Engineer: Which surface does this 75-residue minibinder cover on its target, a bacterial ChlI/MoxR AAA lid domain-containing protein?

The target sequence is MVLRYALSLVRTSRLKGSDAPEFVSKWVQYGASVRAAQYLILGGKARALTQGRYHVSFDDIRALARPVLRHRVLLNFHAESEGITSDQVVDQLVEAVPVPASQM

The starting binder is NKSKKLILLKMLKQVRKELQPMFDDMYKEKEKKKAKGKKKGDDDDDEFSEDTLRAFEKLYKILKRLSKKIEKELQ

Modelled complex:
Amino acid sequence: MVLRYALSLVRTSRLKGSDAPEFVSKWVQYGASVRAAQYLILGGKARALTQGRYHVSFDDIRALARPVLRHRVLLNFHAESEGITSDQVVDQLVEAVPVPASQM
Amino acid sequence: NKSKKLILLKMLKQVRKELQPMFDDMYKEKEKKKAKGKKKGDDDDDEFSEDTLRAFEKLYKILKRLSKKIEKELQ
């Protein structure tokens, strides 16, 4: 489940056209690569263990979203002219990509 | 109890082991960024991110400390 969530964050940042959320098509020039998903998962594992947990949560992935994606989601000139930051776009990615309603 | 501590220690060591090649790659990318001018190409363009490196260094430091603490508690 968390692997799918991390991949969904990365995939959504790369969407184009009518498939993309409006903020992505409007402000993102280049989305994050698949390597970013690997960093999210490995970082999530590390974060869970630092807190004494044996399993990665969606919150672990979310906590790493900004430092991992901040410079990997590249914004266009339209975003720059409006004063939109990478962190704002990363936050919107986190909000736009649903977590599964239940885990199995 | 000892059984739970052994499991946690094994997981800590495994994740630290997984982190090493990632750190190696990041430090190599950092050195490339310092040594070159602007470069564009068709190679892997996942550029060095200092923010990512620092986040992982912080986590690694905690994992290492926890590993040593648990090792002491077991013997």
């Amino acid at each position: 489940m968390v692997l799918r969530y991390a991949l969904s964050l990365v995939r959504t940042s790369r969407l184009k056209g009518s498939d993309a959320p409006e903020f992505v098509s409007k402000w993102v020039q280049y989305g994050a690569s698949v390597r970013a998903a690997q960093y999210l998962i490995l970082g999530g594992k590390a974060r869970a263990l630092t807190q004494g947990r044996y399993h990665v949560s969606f919150d672990d992935i979310r906590a790493l979203a900004r430092p991992v994606l901040r410079h990997r989601v590249l914004l266009n000139f339209h975003a720059e002219s409006e004063g939109i930051t990478s962190d704002q776009v990363v936050d919107q990615l986190v909000e736009a990509v649903p977590v599964p309603a239940s885990q199995m | 109890n000892k059984s739970k501590k052994l499991i946690l220690l094994k997981m800590l060591k495994q994740v630290r082991k997984e982190l090493q090649p990632m750190f190696d790659d990041m430090y190599k990318e950092k050195e490339k960024k310092k040594a070159k001018g602007k470069k564009k190409g068709d190679d892997d363009d996942d550029e060095f991110s200092e923010d990512t490196l620092r986040a992982f260094e912080k986590l690694y430091k905690i994992l290492k400390r926890l590993s040593k603490k648990i090792e002491k508690e077991l013997q």

Analyst: A mostly helical face, where target Y39, L42, G43, A46, L49 and T50 form a largely nonpolar strip, with Y54 at one end and basic residues such as R35, K45, R70 and R72 around it. The binder covers it with two helices joined by a loop. Every structure and outcome here is predicted, and none is measured. Each trial modifies the baseline, meaning the best design so far.

Engineer: The first trial is F48G/F56Y. Loop residue F48 has no stable contact, while F56 in helix 2 rests on target Y39, L42 and G43. What is the net effect on binding?

Analyst: A large predicted loss. G48 grazes target P67 and H71. Y56 hydrogen-bonds to the backbone of target Y39 and G43 but leaves L42, and binder I7, A55 and L66 lose contacts. Glycine may loosen the loop, though the two replacements aren't separated.

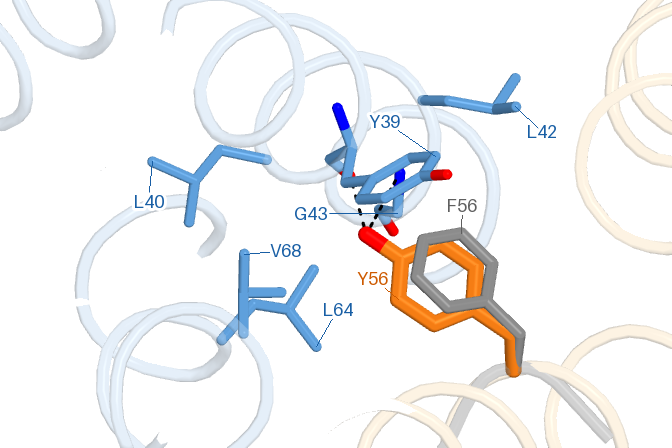
F56Y beside target Y39, L42, G43 and V68, with the old side chain gray, the new one orange and the target's residues blue. In every panel, a dashed line is a polar contact in that particular model; a bond that most other predictions lack is treated as absent in the text.

Engineer: In L8R/L59F, L8 in helix 1 brushes target L49 and Y54, and L59 in helix 2 covers target G43, A46 and R47. Is binding up, down or flat?

Analyst: Far down, as modelled. R8 lies against target Y54 and F59 adds target T50 and L64, but binder I7, T52 and A55 lose contacts. The bulky ring may shift helix 2.

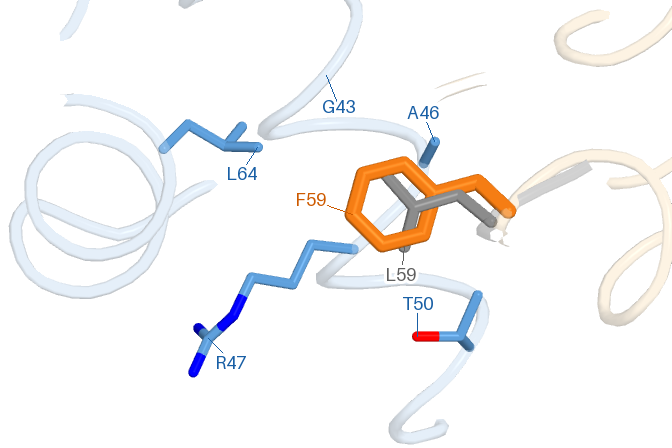
L59F with target G43, A46, R47, T50 and L64.

Engineer: Is E29I/D44E neutral? E29 in helix 1 only skims target R35, and loop residue D44 has no regular partner.

Analyst: No, it's predicted to be detrimental. Neither new residue holds a contact, so the interface explains little. Removing an acid near target R35 may weaken long-range attraction.

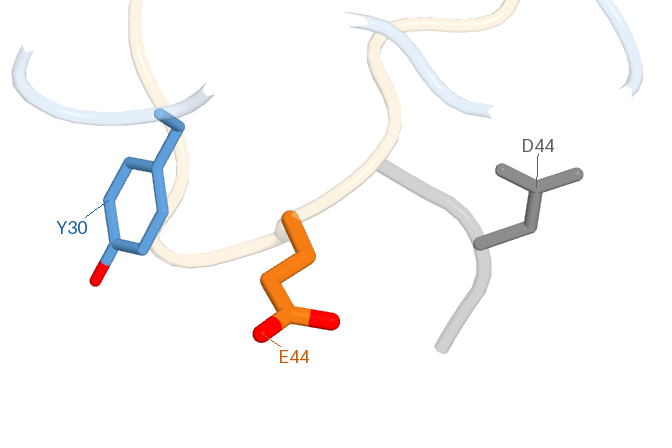
D44E near target Y30, with the old binder laid onto the new pose.

Engineer: E18 in helix 1 touches target L42 and forms a salt bridge with K45, while A55 in helix 2 sits on target P67. Does E18R/A55K hold on more tightly?

Analyst: Seemingly not; its predicted grip loosens greatly. R18 still meets target L42 but puts positive charge beside K45. K55 contacts target L64 instead, and binder M26 and T52 lose contacts. Turning attraction into repulsion probably contributes.

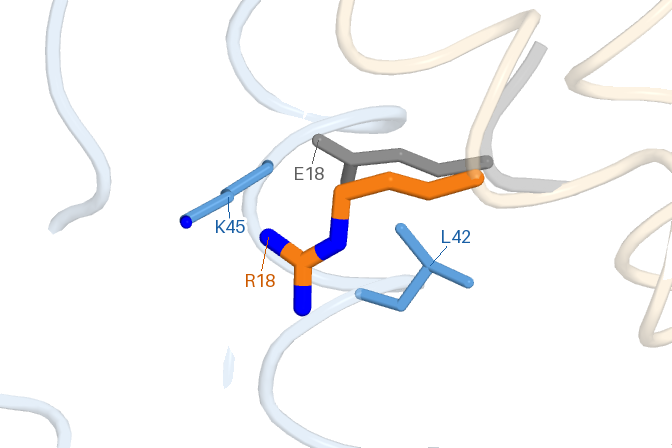
E18R with target L42 and K45.

Engineer: F56E/L63N changes the ring on target Y39, L42 and G43, plus the helix 2 leucine on target A46, L49 and T50. What is the net effect?

Analyst: A large computed loss, with no reliable placement of the binder. Burying charged or polar groups against this strip would likely strip away their water with little compensation.

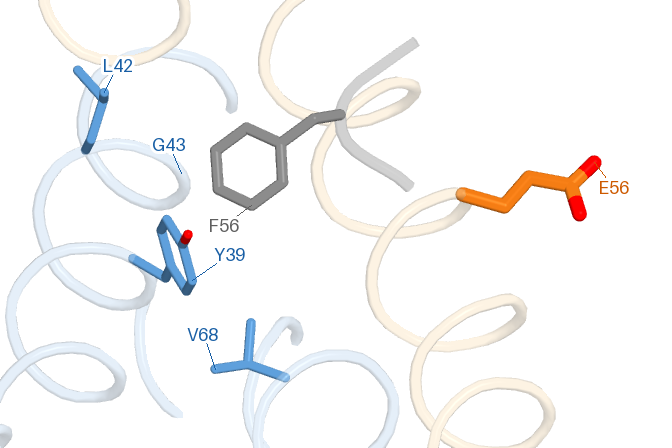
F56E laid onto the earlier design's pose, with target Y39, L42, G43 and V68.

Engineer: L8I/F56W alters the light contact with target L49 and Y54 and enlarges the ring over target G43. Up, down or flat?

Analyst: Sharply down in the prediction, which settles on no convincing arrangement. Tryptophan may be too large for that site, although I8 could also matter.

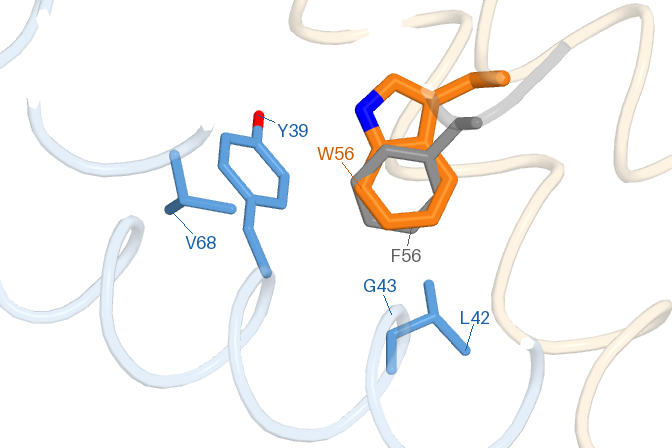
F56W with target Y39, L42, G43 and V68.

Engineer: M26 in helix 1 leans on target Y39, and loop residue E47 hardly reaches target R72. Is M26V/E47R neutral?

Analyst: No, it's predicted to be very detrimental. Neither new residue keeps a contact, though binder V15, S49 and F56 gain some. Valine is probably too short to reach target Y39, and arginine may be unwelcome near the basic patch.

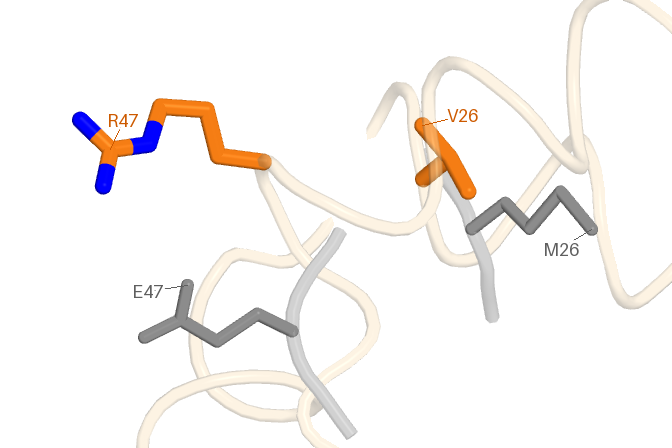
M26V/E47R with the old binder laid onto the new pose and no target residue close enough to draw.

Engineer: Does L19K/L63M grip more tightly? L19 in helix 1 contacts target L42, and L63 lies on target A46, L49 and T50.

Analyst: Seemingly not; the modelled hold is far weaker and the binding position uncertain. Lysine brings charge to a nonpolar contact, and flexible methionine may fit less well than leucine.

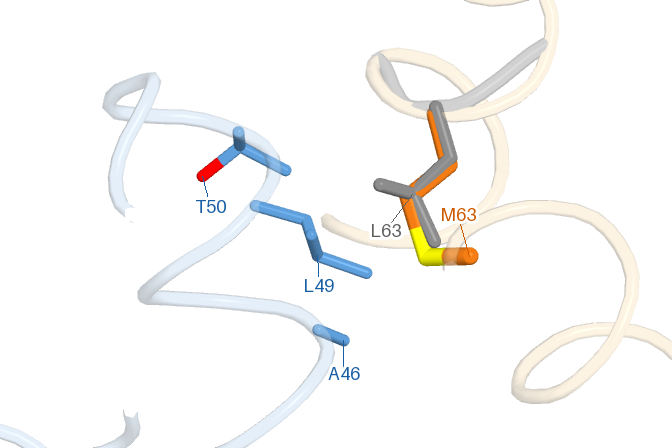
L63M with target A46, L49 and T50.

Engineer: L8I/L63Y replaces that same L63, along with the leucine skimming target L49 and Y54. What is the net effect?

Analyst: A large predicted loss, without a trustworthy pose to inspect. Tyrosine may crowd the space between the helices, but its effect isn't isolated.

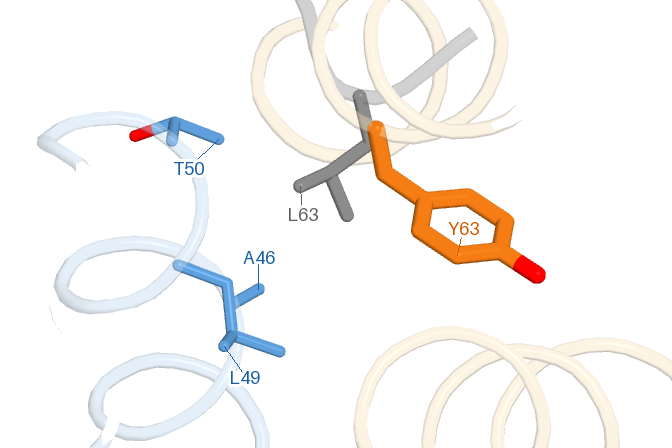
L63Y with target A46, L49 and T50.

Engineer: In L8R/M22A, both in helix 1, L8 grazes target L49 and Y54, and M22 presses on target Y39 and L42. Up, down or flat?

Analyst: Up, by prediction, and this becomes the baseline. R8 takes over from binder I7 on target Y54, A22 only brushes the old partners, and binder D51 gains target P67. Arginine can lie favorably along an aromatic ring, and alanine might let the helices settle. R8 also appeared in the losing L8R/L59F, which casts suspicion on F59 there.

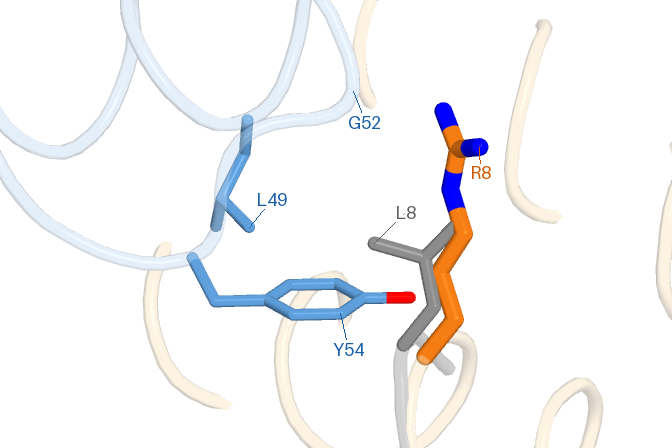
L8R with target L49, G52 and Y54.

Engineer: Is L59V/L63W neutral? L59 covers target G43, A46 and R47, and L63 meets target A46, L49 and T50.

Analyst: No, it's computed to be highly detrimental, with no dependable docking. Shrinking one leucine and enlarging the other probably spoils an evenly fitting helix face.

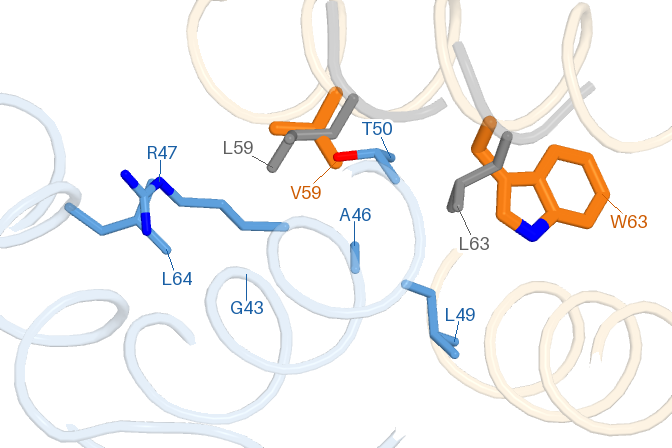
L59V/L63W with target G43, A46, R47, L49, T50 and L64.

Engineer: V15 in helix 1 touches target A46 and L49, and F56 spans target Y39, L42 and G43. Does V15I/F56I hold on better?

Analyst: Seemingly not; its expected grip is much looser. I15 trades target A46 for K45, while I56 keeps only target Y39. Binder T52 gains target V68, but that apparently cannot make up for the lost coverage of the strip.

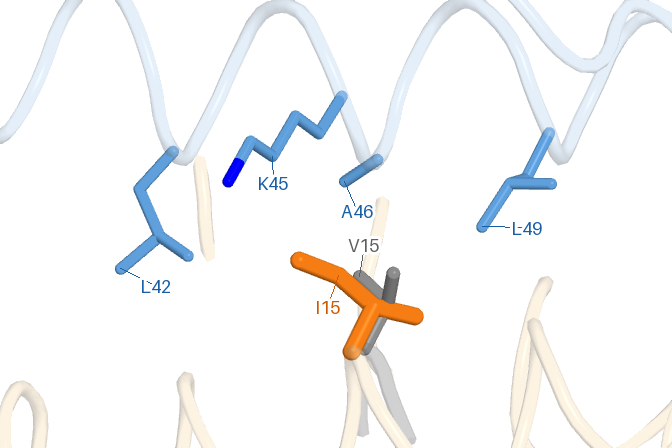
V15I with target L42, K45, A46 and L49.

Engineer: What is the net effect of M11W/D25N in helix 1? M11 rests on target L49 and Y54, and D25 just reaches target Y39.

Analyst: A net loss in predicted binding. N25 hydrogen-bonds to target Y39, but W11 retains only target Y54, and binder L66 leaves target T50. The lost packing may outweigh the new bond.

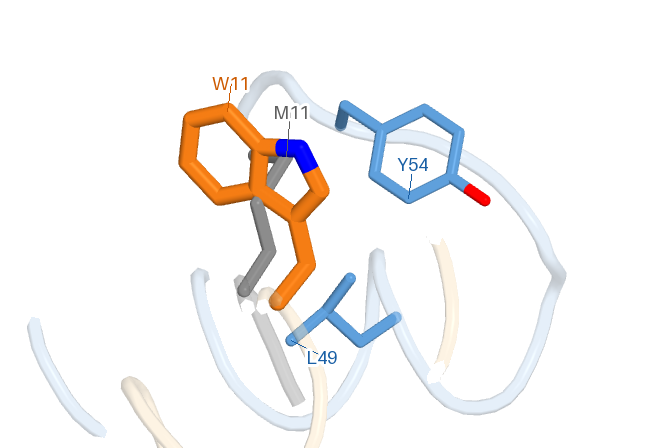
M11W with target L49 and Y54.

Engineer: In this baseline, loop residue D46 hydrogen-bonds to target S33 and pairs with R72, while I62 in helix 2 touches target T50. Is D46N/I62V up, down or flat?

Analyst: About flat, as computed, so the baseline stays. N46 loses both partners, and V62 still reaches target T50. Those loop interactions may be worth little, as is common for exposed, mobile residues.

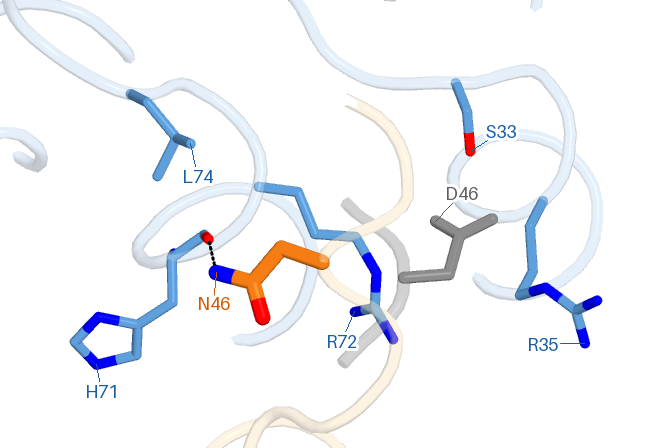
D46N with target S33, R35, H71, R72 and L74.

Engineer: D46L/D51E changes that same loop acid, plus D51 in helix 2, which contacts target P67 and H71 and forms a salt bridge with R70. Is it neutral?

Analyst: No, detrimental in the prediction. L46 has no lasting contact, and E51 touches the same target residues without the salt bridge. Since losing D46 seemed tolerable before, the longer acid or an exposed leucine may be responsible.

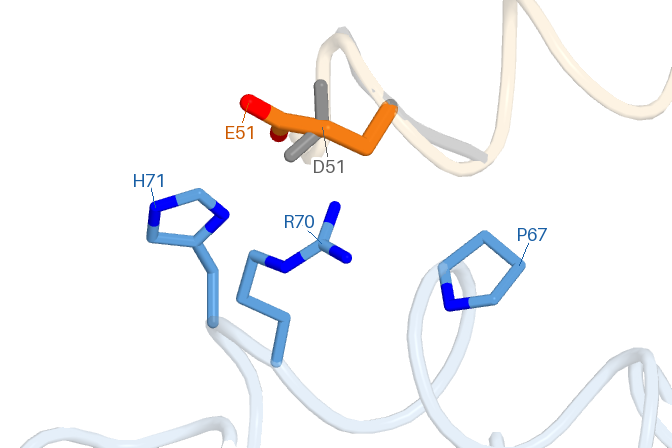
D51E with target P67, R70 and H71.

Engineer: Does I7Y/V15M, in helix 1, hold on more tightly? I7 currently has no stable partner, and V15 sits on target A46 and L49.

Analyst: Seemingly yes; predicted binding improves, making this the baseline. Y7 takes target Y54 from binder R8, and M15 spans target L42, K45, A46 and L49. Binder L19 gains target A46 as L63 loses it, and binder M11 leaves target L49. Methionine's flexible reach and the aromatic pairing could both help.

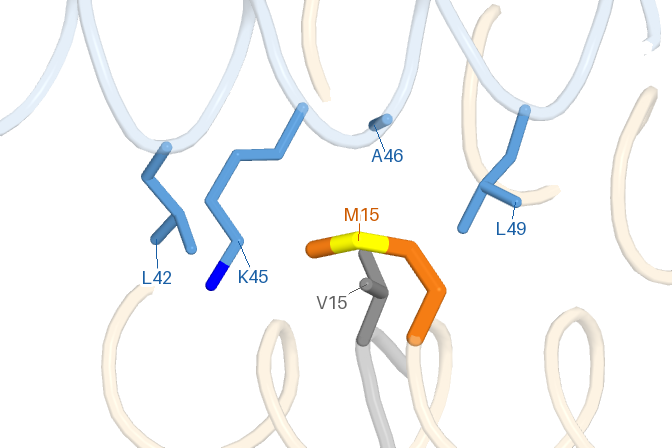
V15M with target L42, K45, A46 and L49.

Engineer: L12 in helix 1 contacts target L49, and L63 now touches target L49 and T50. What is the net effect of L12E/L63F?

Analyst: A large modelled loss, leaving the binder's placement unresolved. A charge and a rigid ring may both disturb the packing around target L49.

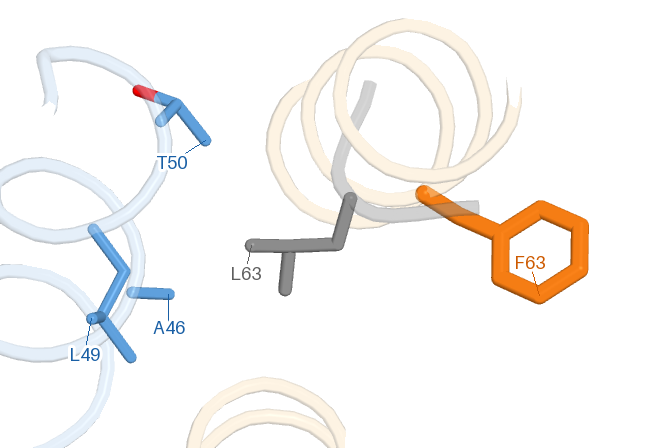
L63F laid onto the earlier design's pose, with target A46, L49 and T50.

Engineer: In E47L/F56Y, E47 in the loop skims target R72, and F56 lies on target Y39, L42 and G43. Up, down or flat?

Analyst: Roughly flat by prediction, so neither is kept. L47 still skims target R72, while binder T52 loses its bond to it. Y56 preserves the ring's contacts and hydrogen-bonds to the backbone of target Y39 and G43. Tyrosine can apparently fit, so the first trial's loss may reflect F48G or the different baseline.

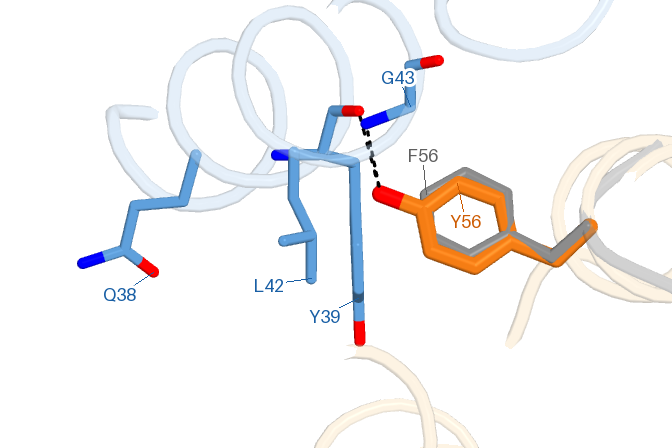
F56Y with target Q38, Y39, L42 and G43.

Engineer: Is D44N/S49D neutral? In the loop, D44 now forms a salt bridge with target R35, and S49 brushes target P67 and R72.

Analyst: Yes, about neutral as predicted, and the baseline stands. N44 loses its bridge, while D49 touches target H71 and pairs with R72. Binder D45 gains target S33 and R72, but binder D51 and T52 lose contacts. The loop seems to exchange comparable interactions.

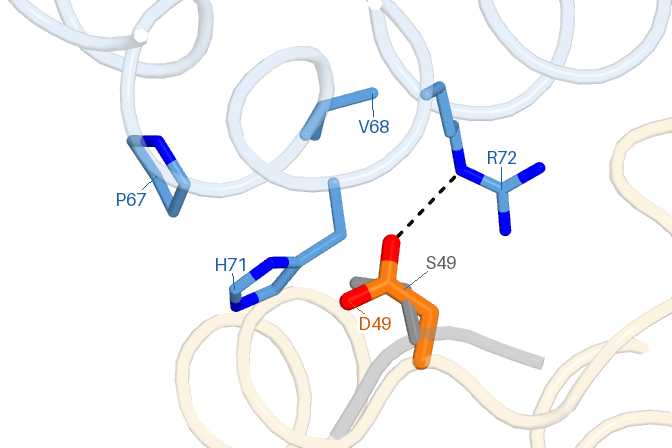
S49D with target P67, V68, H71 and R72.

Engineer: Which design is best overall?

Analyst: The one carrying I7Y/L8R/V15M/M22A, which has a confidently modelled interface and is predicted to bind better than the start.

Its sequence is NKSKKLYRLKMLKQMRKELQPAFDDMYKEKEKKKAKGKKKGDDDDDEFSEDTLRAFEKLYKILKRLSKKIEKELQ

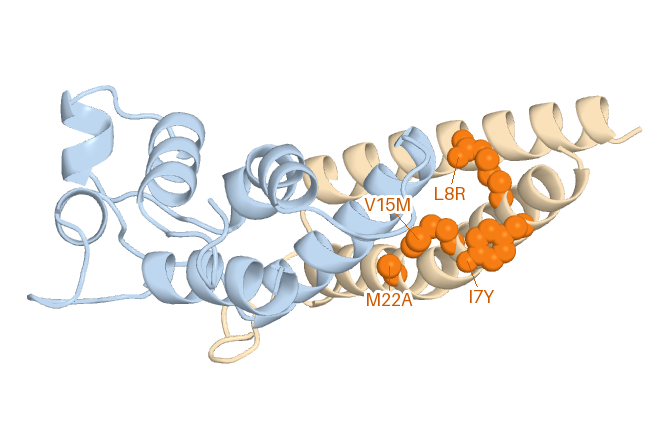
The whole final complex, with the target pale blue, the binder pale orange and side chains that differ from the start as orange spheres.

Engineer: What does this target want from a binder?

Analyst: The predictions favor well-fitted nonpolar side chains along the strip, though paired replacements leave individual contributions uncertain. On binder helix 1, that means Y7 and M11 against target Y54, L12 on target L49, M15 and L19 over target L42 and A46, and M26 reaching target Y39. Position 22 can be small. On helix 2, they favor phenylalanine at 56, with tyrosine tolerated in one setting, and leucines at 59 and 63. Every variant replacing either leucine fares far worse.

Around the edge, they favor acids facing basic residues: binder E18 with target K45, D51 with target R70, and E29 with target R35. The loop's salt bridges appear more interchangeable. They argue against positive charge near those target residues, charged groups on the strip, and bulkier rings at binder positions 11, 56, 59 and 63.